Mutating a minibinder against an SGNH/GDSL hydrolase

The target is an SGNH/GDSL hydrolase family protein from Spirochaetota.

Target sequence: MRILIRGGSIAAGIGAARSYVDIVRERLAADGREVLNVSRARDTSFQAVWDFAPDIEQFRPDILVLHFGIDDIYRPVYRSEFRENLVQVIRLARVRFNPKIYLMGSHSFPNPVEMDAAWIFYSTMREVAQDLACVFVPVHLAWMNHLYETGRKHEELVQKDERLPNEEGHRLYAKALIKAFARNGVCG

Starting binder sequence: DLEERVRRQLVKEGKIKEDTDLEISDFYDDDDDDDDDVLYVLVRVRDGDDDDDDDGYSYLFAKLKIN

All structures and effects described here are computed predictions, and none has been confirmed by experiment.

Can the F61L mutant out-bind the starting design, our first reference?

Prediction: No, it falls short. F61, on the binder's third strand, rests against target M144, N145 and Y148. Leucine no longer reaches Y148, and binder E13 and Y40 also lose contacts, suggesting that the ring helps seat its neighbours.

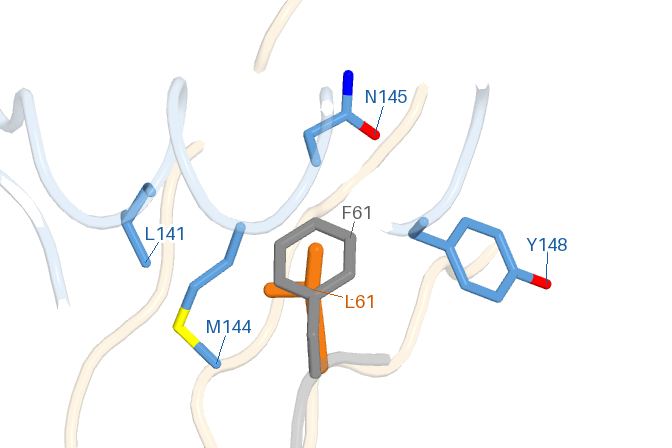
F61L beside target L141, M144, N145 and Y148, with the old side chain gray, the new one orange and target residues blue. Throughout, dashed lines are the polar contacts of just the one model drawn; only those that persist from model to model count as bonds in the text.

Would leaving the mutant with D26F, D30Y, L42V and K63L off the panel mean missing a better binder?

Prediction: No, binding declines sharply, and no reliable complex is modelled. The mutations remove the salt bridges from binder D26, D30 and K63 to target R126, K179 and E149, respectively. They also shrink L42, which sits on the second strand against target M115, W119 and M144. The blame cannot be apportioned from this mutant.

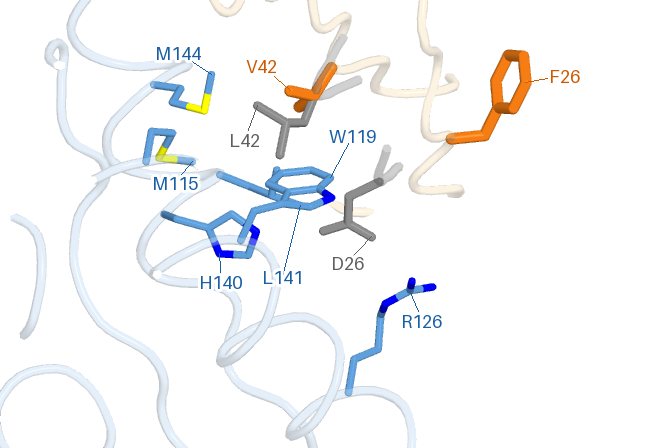
L42V and D26F near target M115, W119, R126, H140 and M144.

What affinity change is expected for K63V alone?

Prediction: A large decrease, with no dependable pose. On the third strand, K63 hydrogen-bonds to target N145, lies against Y148 and pairs with E149. Valine is short and uncharged, so it probably cannot replace either the reach or the polar tip.

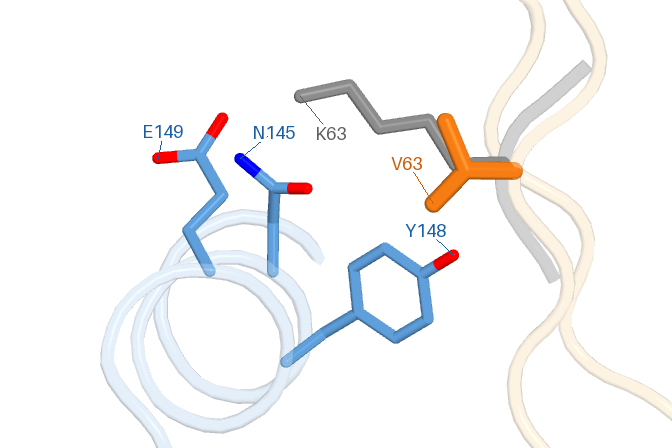
K63V with target N145, Y148 and E149.

Is D26V something I'd regret ordering, binding-wise?

Prediction: Probably; binding gets much worse, and the binder's placement becomes uncertain. D26, on the first strand, touches target W119, forms a salt bridge with R126 and hydrogen-bonds to H140. Valine can make neither polar interaction, a likely reason for the loss.

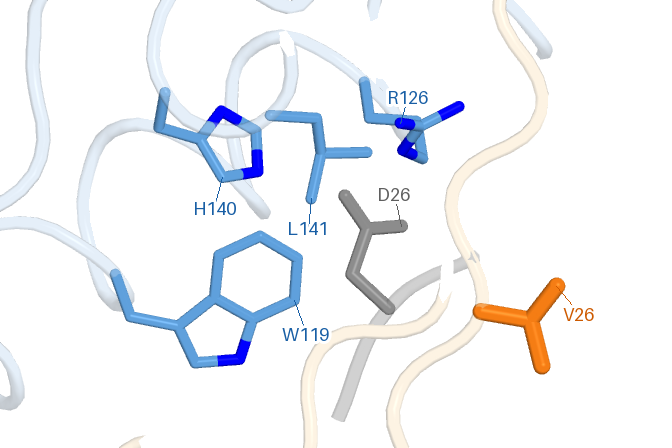
D26V laid onto the earlier design's pose, near target W119, R126, H140 and L141.

Is the effect of D55Y on affinity positive, negative or null?

Prediction: Positive. D55 lies in a binder loop and has no lasting contact with the target. Tyrosine hydrogen-bonds to target N111 and settles against P112 and V113, apparently extending the interface with a ring that suits these nonpolar residues. This mutant becomes the reference.

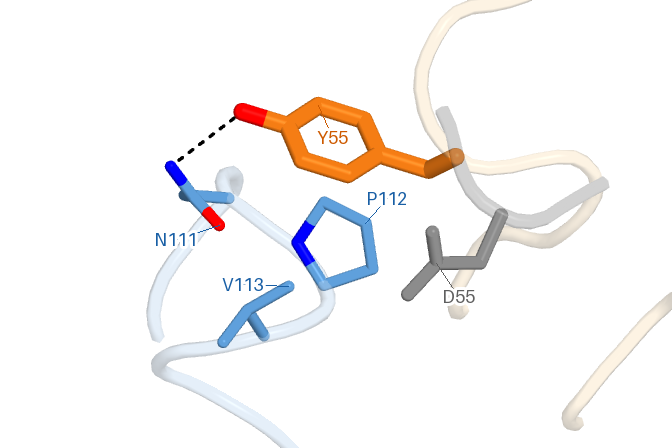
D55Y with target N111, P112 and V113.

Assume D31E is introduced. Does binding drop?

Prediction: No, it stays about level. D31, on the first strand, only grazes target R183. The mutant gains a backbone hydrogen bond to target K179, and binder D30 packs against that lysine, but these additions bring no clear benefit. The reference stands.

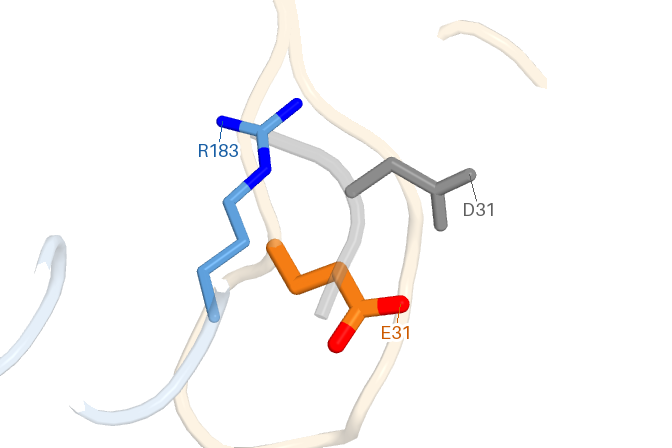
D31E near target R183.

Can S25M out-bind the reference?

Prediction: Yes, it can. Both serine and methionine at this first-strand position touch target W119, so no new partner explains the gain. The longer, nonpolar methionine may cover the tryptophan ring better. S25M joins D55Y in the reference.

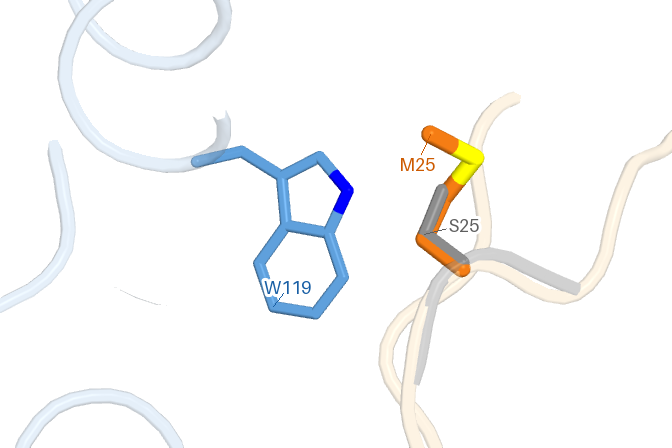
S25M beside target W119.

If I skip Y28L, do I miss a better binder?

Prediction: No, binding declines. Y28, on the first strand, packs against target P138 and L141 and hydrogen-bonds to R183. Leucine keeps only L141, with which binder Y40 now loses contact. Poorer packing on this nonpolar patch may be the cost.

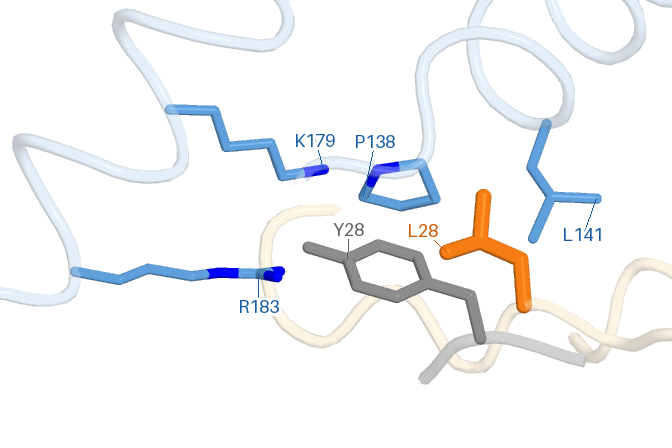
Y28L with target P138, L141, K179 and R183.

What is the expected affinity change for D30E?

Prediction: None to speak of. Either acid forms a salt bridge from the first strand to target K179, so the extra length seems to matter little here. The reference keeps D30.

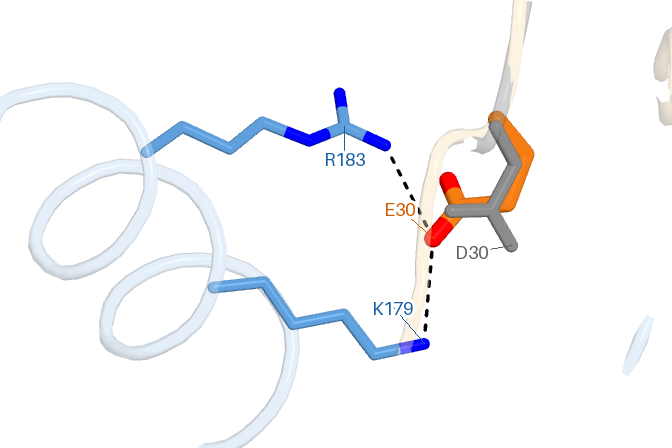
D30E near target K179 and R183.

Would I regret ordering F27Y, Y28V, D30E and D31V together?

Prediction: No, this set of first-strand mutations improves binding. V28 gives up the hydrogen bond to target R183 but, unlike leucine, holds both P138 and L141. E30 now pairs with R183 as well as K179, and V31 makes a backbone hydrogen bond to K179. Y27, like the phenylalanine before it, only brushes the target.

Elsewhere, binder D33 gains a salt bridge to target K175, although it and binder D32 approach the like-charged E149, and binder K63 loses its hydrogen bond to target N145. No single mutation can take the credit, and all four pass into the reference.

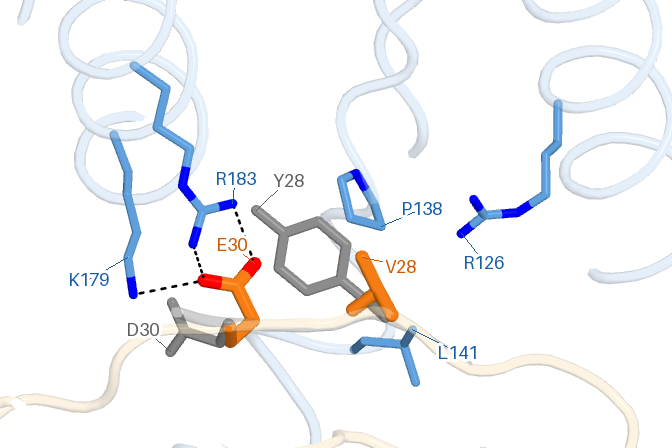
Y28V and D30E with target P138, L141, K179 and R183.

Is the combined effect of D26W, V28Y, V31D and L42Y positive, negative or null?

Prediction: Strongly negative. Binder W26 spreads across target W119, R126, F136, H140 and L141 but sacrifices the salt bridge and hydrogen bond of aspartate. Y42 loses target W119, Y28 keeps valine's partners, and the backbone bond at 31 moves from target K179 to R183. Binder Y40 and D33 also lose interactions. As with D26V, removing the acid may contribute, though it is not isolated here.

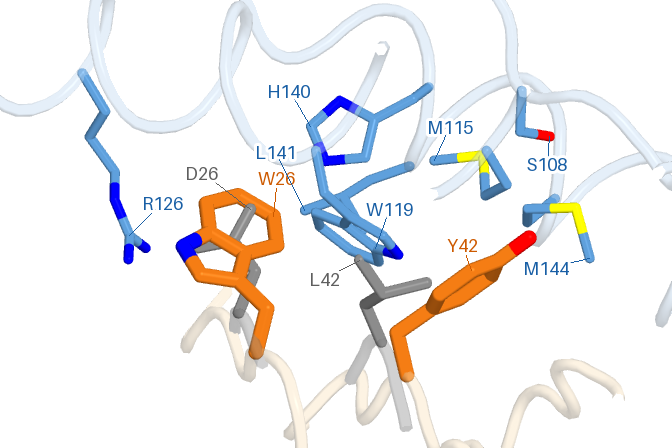
D26W and L42Y among target M115, W119, R126, H140, L141 and M144.

Suppose L42M is introduced alone. Does binding drop?

Prediction: Yes, it drops. Methionine retains leucine's contacts with target M115, W119 and M144 and adds H140, so the contacts do not explain the decline. Branched leucine may simply fit better than a more flexible chain.

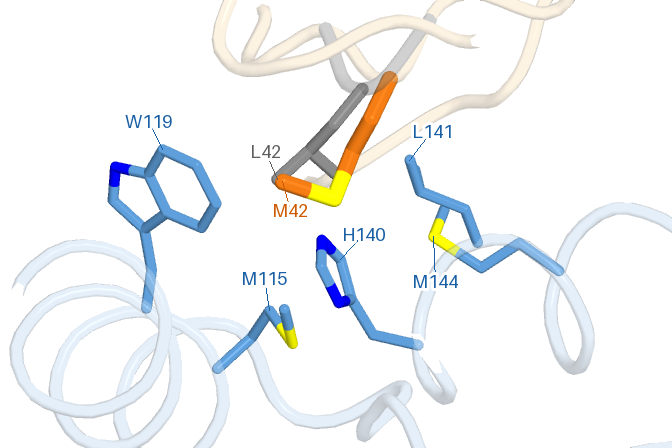
L42M with target M115, W119, H140 and M144.

Can a mutant carrying Y27I, E30L, Y40R and F61L out-bind the reference?

Prediction: No, it falls far short. Binder I27 and L30 make no steady contact, so the salt bridges from position 30 to target K179 and R183 disappear. On the second strand, R40 still touches target N145 but lacks tyrosine's hydrogen bond to it and its packing against L141. L61 loses target L141 and Y148, echoing the earlier F61L mutant. Binder K63 regains its bond to N145, evidently too little to compensate.

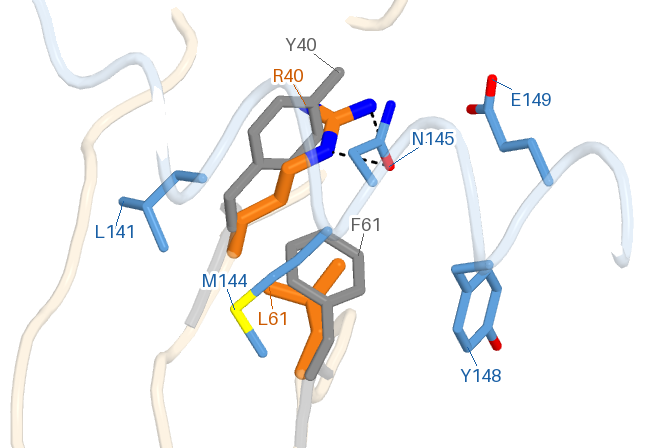
F61L and Y40R near target L141, M144, N145 and Y148.

Would passing over the mutant with M25F, V31Q, Y59L and F61V cost me a better binder?

Prediction: No, binding declines steeply and the binder shifts position. Y59, on the third strand, packs against target P112, M115 and D116 and hydrogen-bonds to D116, whereas leucine keeps only M115. V61 loses target L141 and N145, F25 hardly reaches W119, and Q31 loses the backbone bond to K179. Removing two rings from one strand plausibly unsettles the fit, but the other mutations may share the blame.

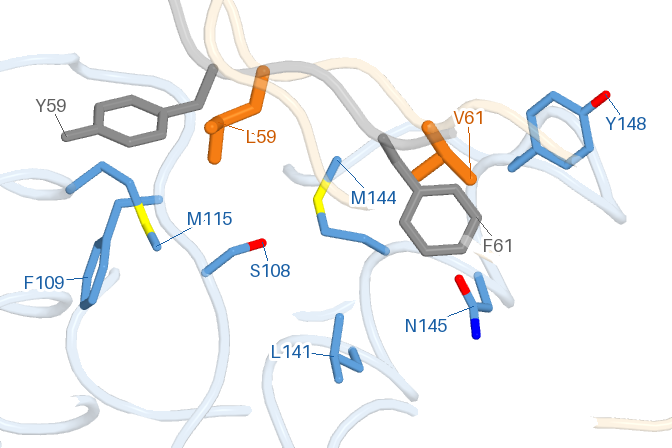
Y59L and F61V near target M115, L141, M144, N145 and Y148.

What affinity change is expected from Y27F, E30D, L42F and Y55N together?

Prediction: A decrease. Binder N55 gives up tyrosine's contacts with target N111, P112 and V113. D30 pairs with target R183 but not K179, and binder D33 loses K175. F27 remains marginal, while F42 adds target H140 and binder V31 gains packing. Given the earlier benefit of D55Y, losing that tyrosine is a likely contributor.

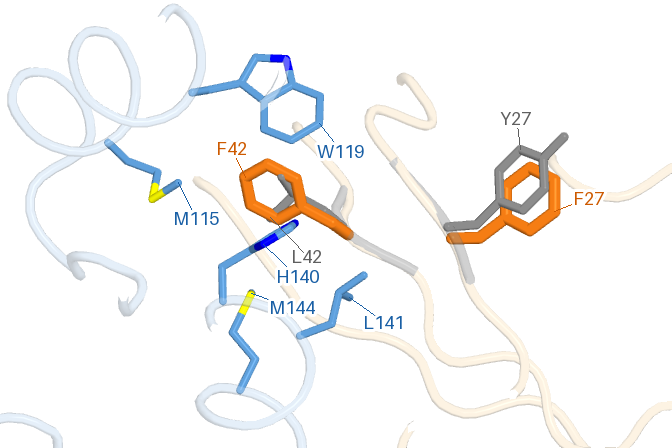
L42F and Y27F with target M115, W119, H140, L141 and M144.

Is the mutant with E30Q, L42T, Y55I and Y59A an order I'd regret?

Prediction: Probably; binding is far worse, and no trustworthy pose emerges. The binder loses the charge facing target K179 and R183, the leucine against W119, and two tyrosines around P112. Any of these losses could matter.

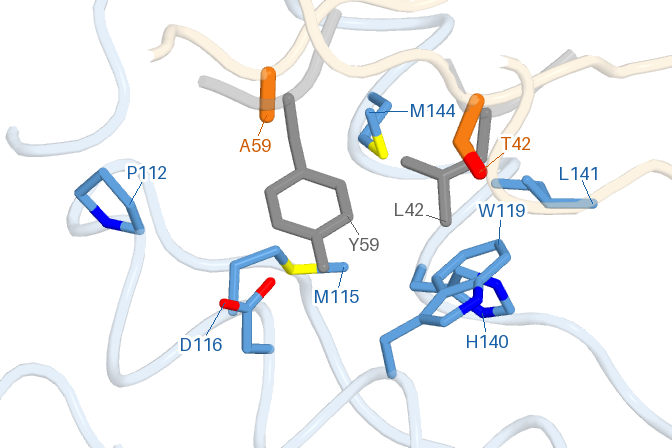
L42T and Y59A near target P112, M115, D116, W119 and M144.

Is the effect of D47N positive, negative or null?

Prediction: Essentially null. Neither residue at this binder loop position stays in touch with the target, which probably explains why the charge matters little. D47 is retained.

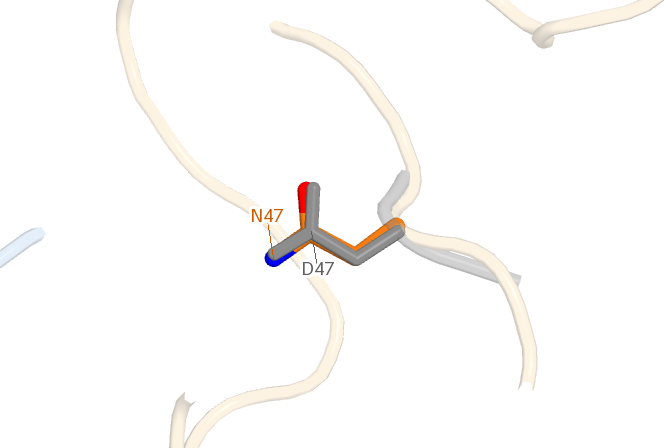
D47N, with no target residue close enough to be drawn.

The best design overall carries S25M, F27Y, Y28V, D30E, D31V and D55Y. It has a confidently modelled interface and is predicted to bind far better than the starting design.

Final binder sequence: DLEERVRRQLVKEGKIKEDTDLEIMDYVDEVDDDDDDVLYVLVRVRDGDDDDDDYGYSYLFAKLKIN

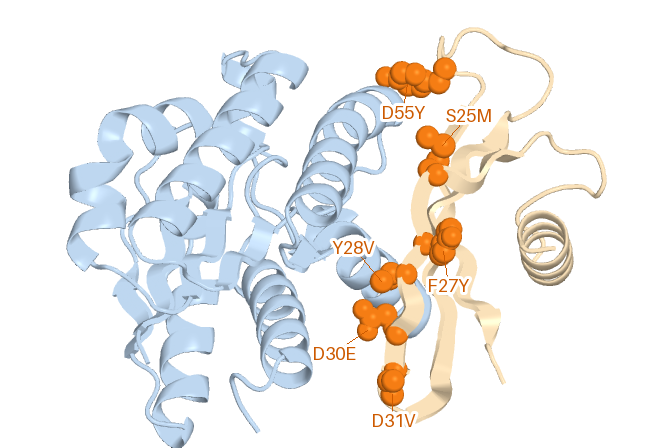
The whole final complex, with the target pale blue, the binder pale orange and side chains that differ from the start as orange spheres.

The predictions favor a binder that lays its strands across the target's helices, combining nonpolar packing with matched charges. Binder D26 should stay acidic for target R126 and H140, and K63 long and positive for Y148 and E149. Either acid serves at binder position 30, with glutamate reaching both K179 and R183 in the final design.

For packing, they favor binder M25 and L42 against target W119, F61 against M144 and Y148, and Y55 at N111 to V113. Position 28 does best with a side chain that touches both P138 and L141, such as valine with its accompanying mutations. Binder Y40 at target N145, Y59, Y57 and R44 around D116, and E13 at Y148 also carry the interface, though none is tested alone.

The changes to avoid are nonpolar replacements for D26 or K63, a smaller side chain at 61, leucine at 28 and methionine at 42. Touching more target residues does not by itself improve predicted binding.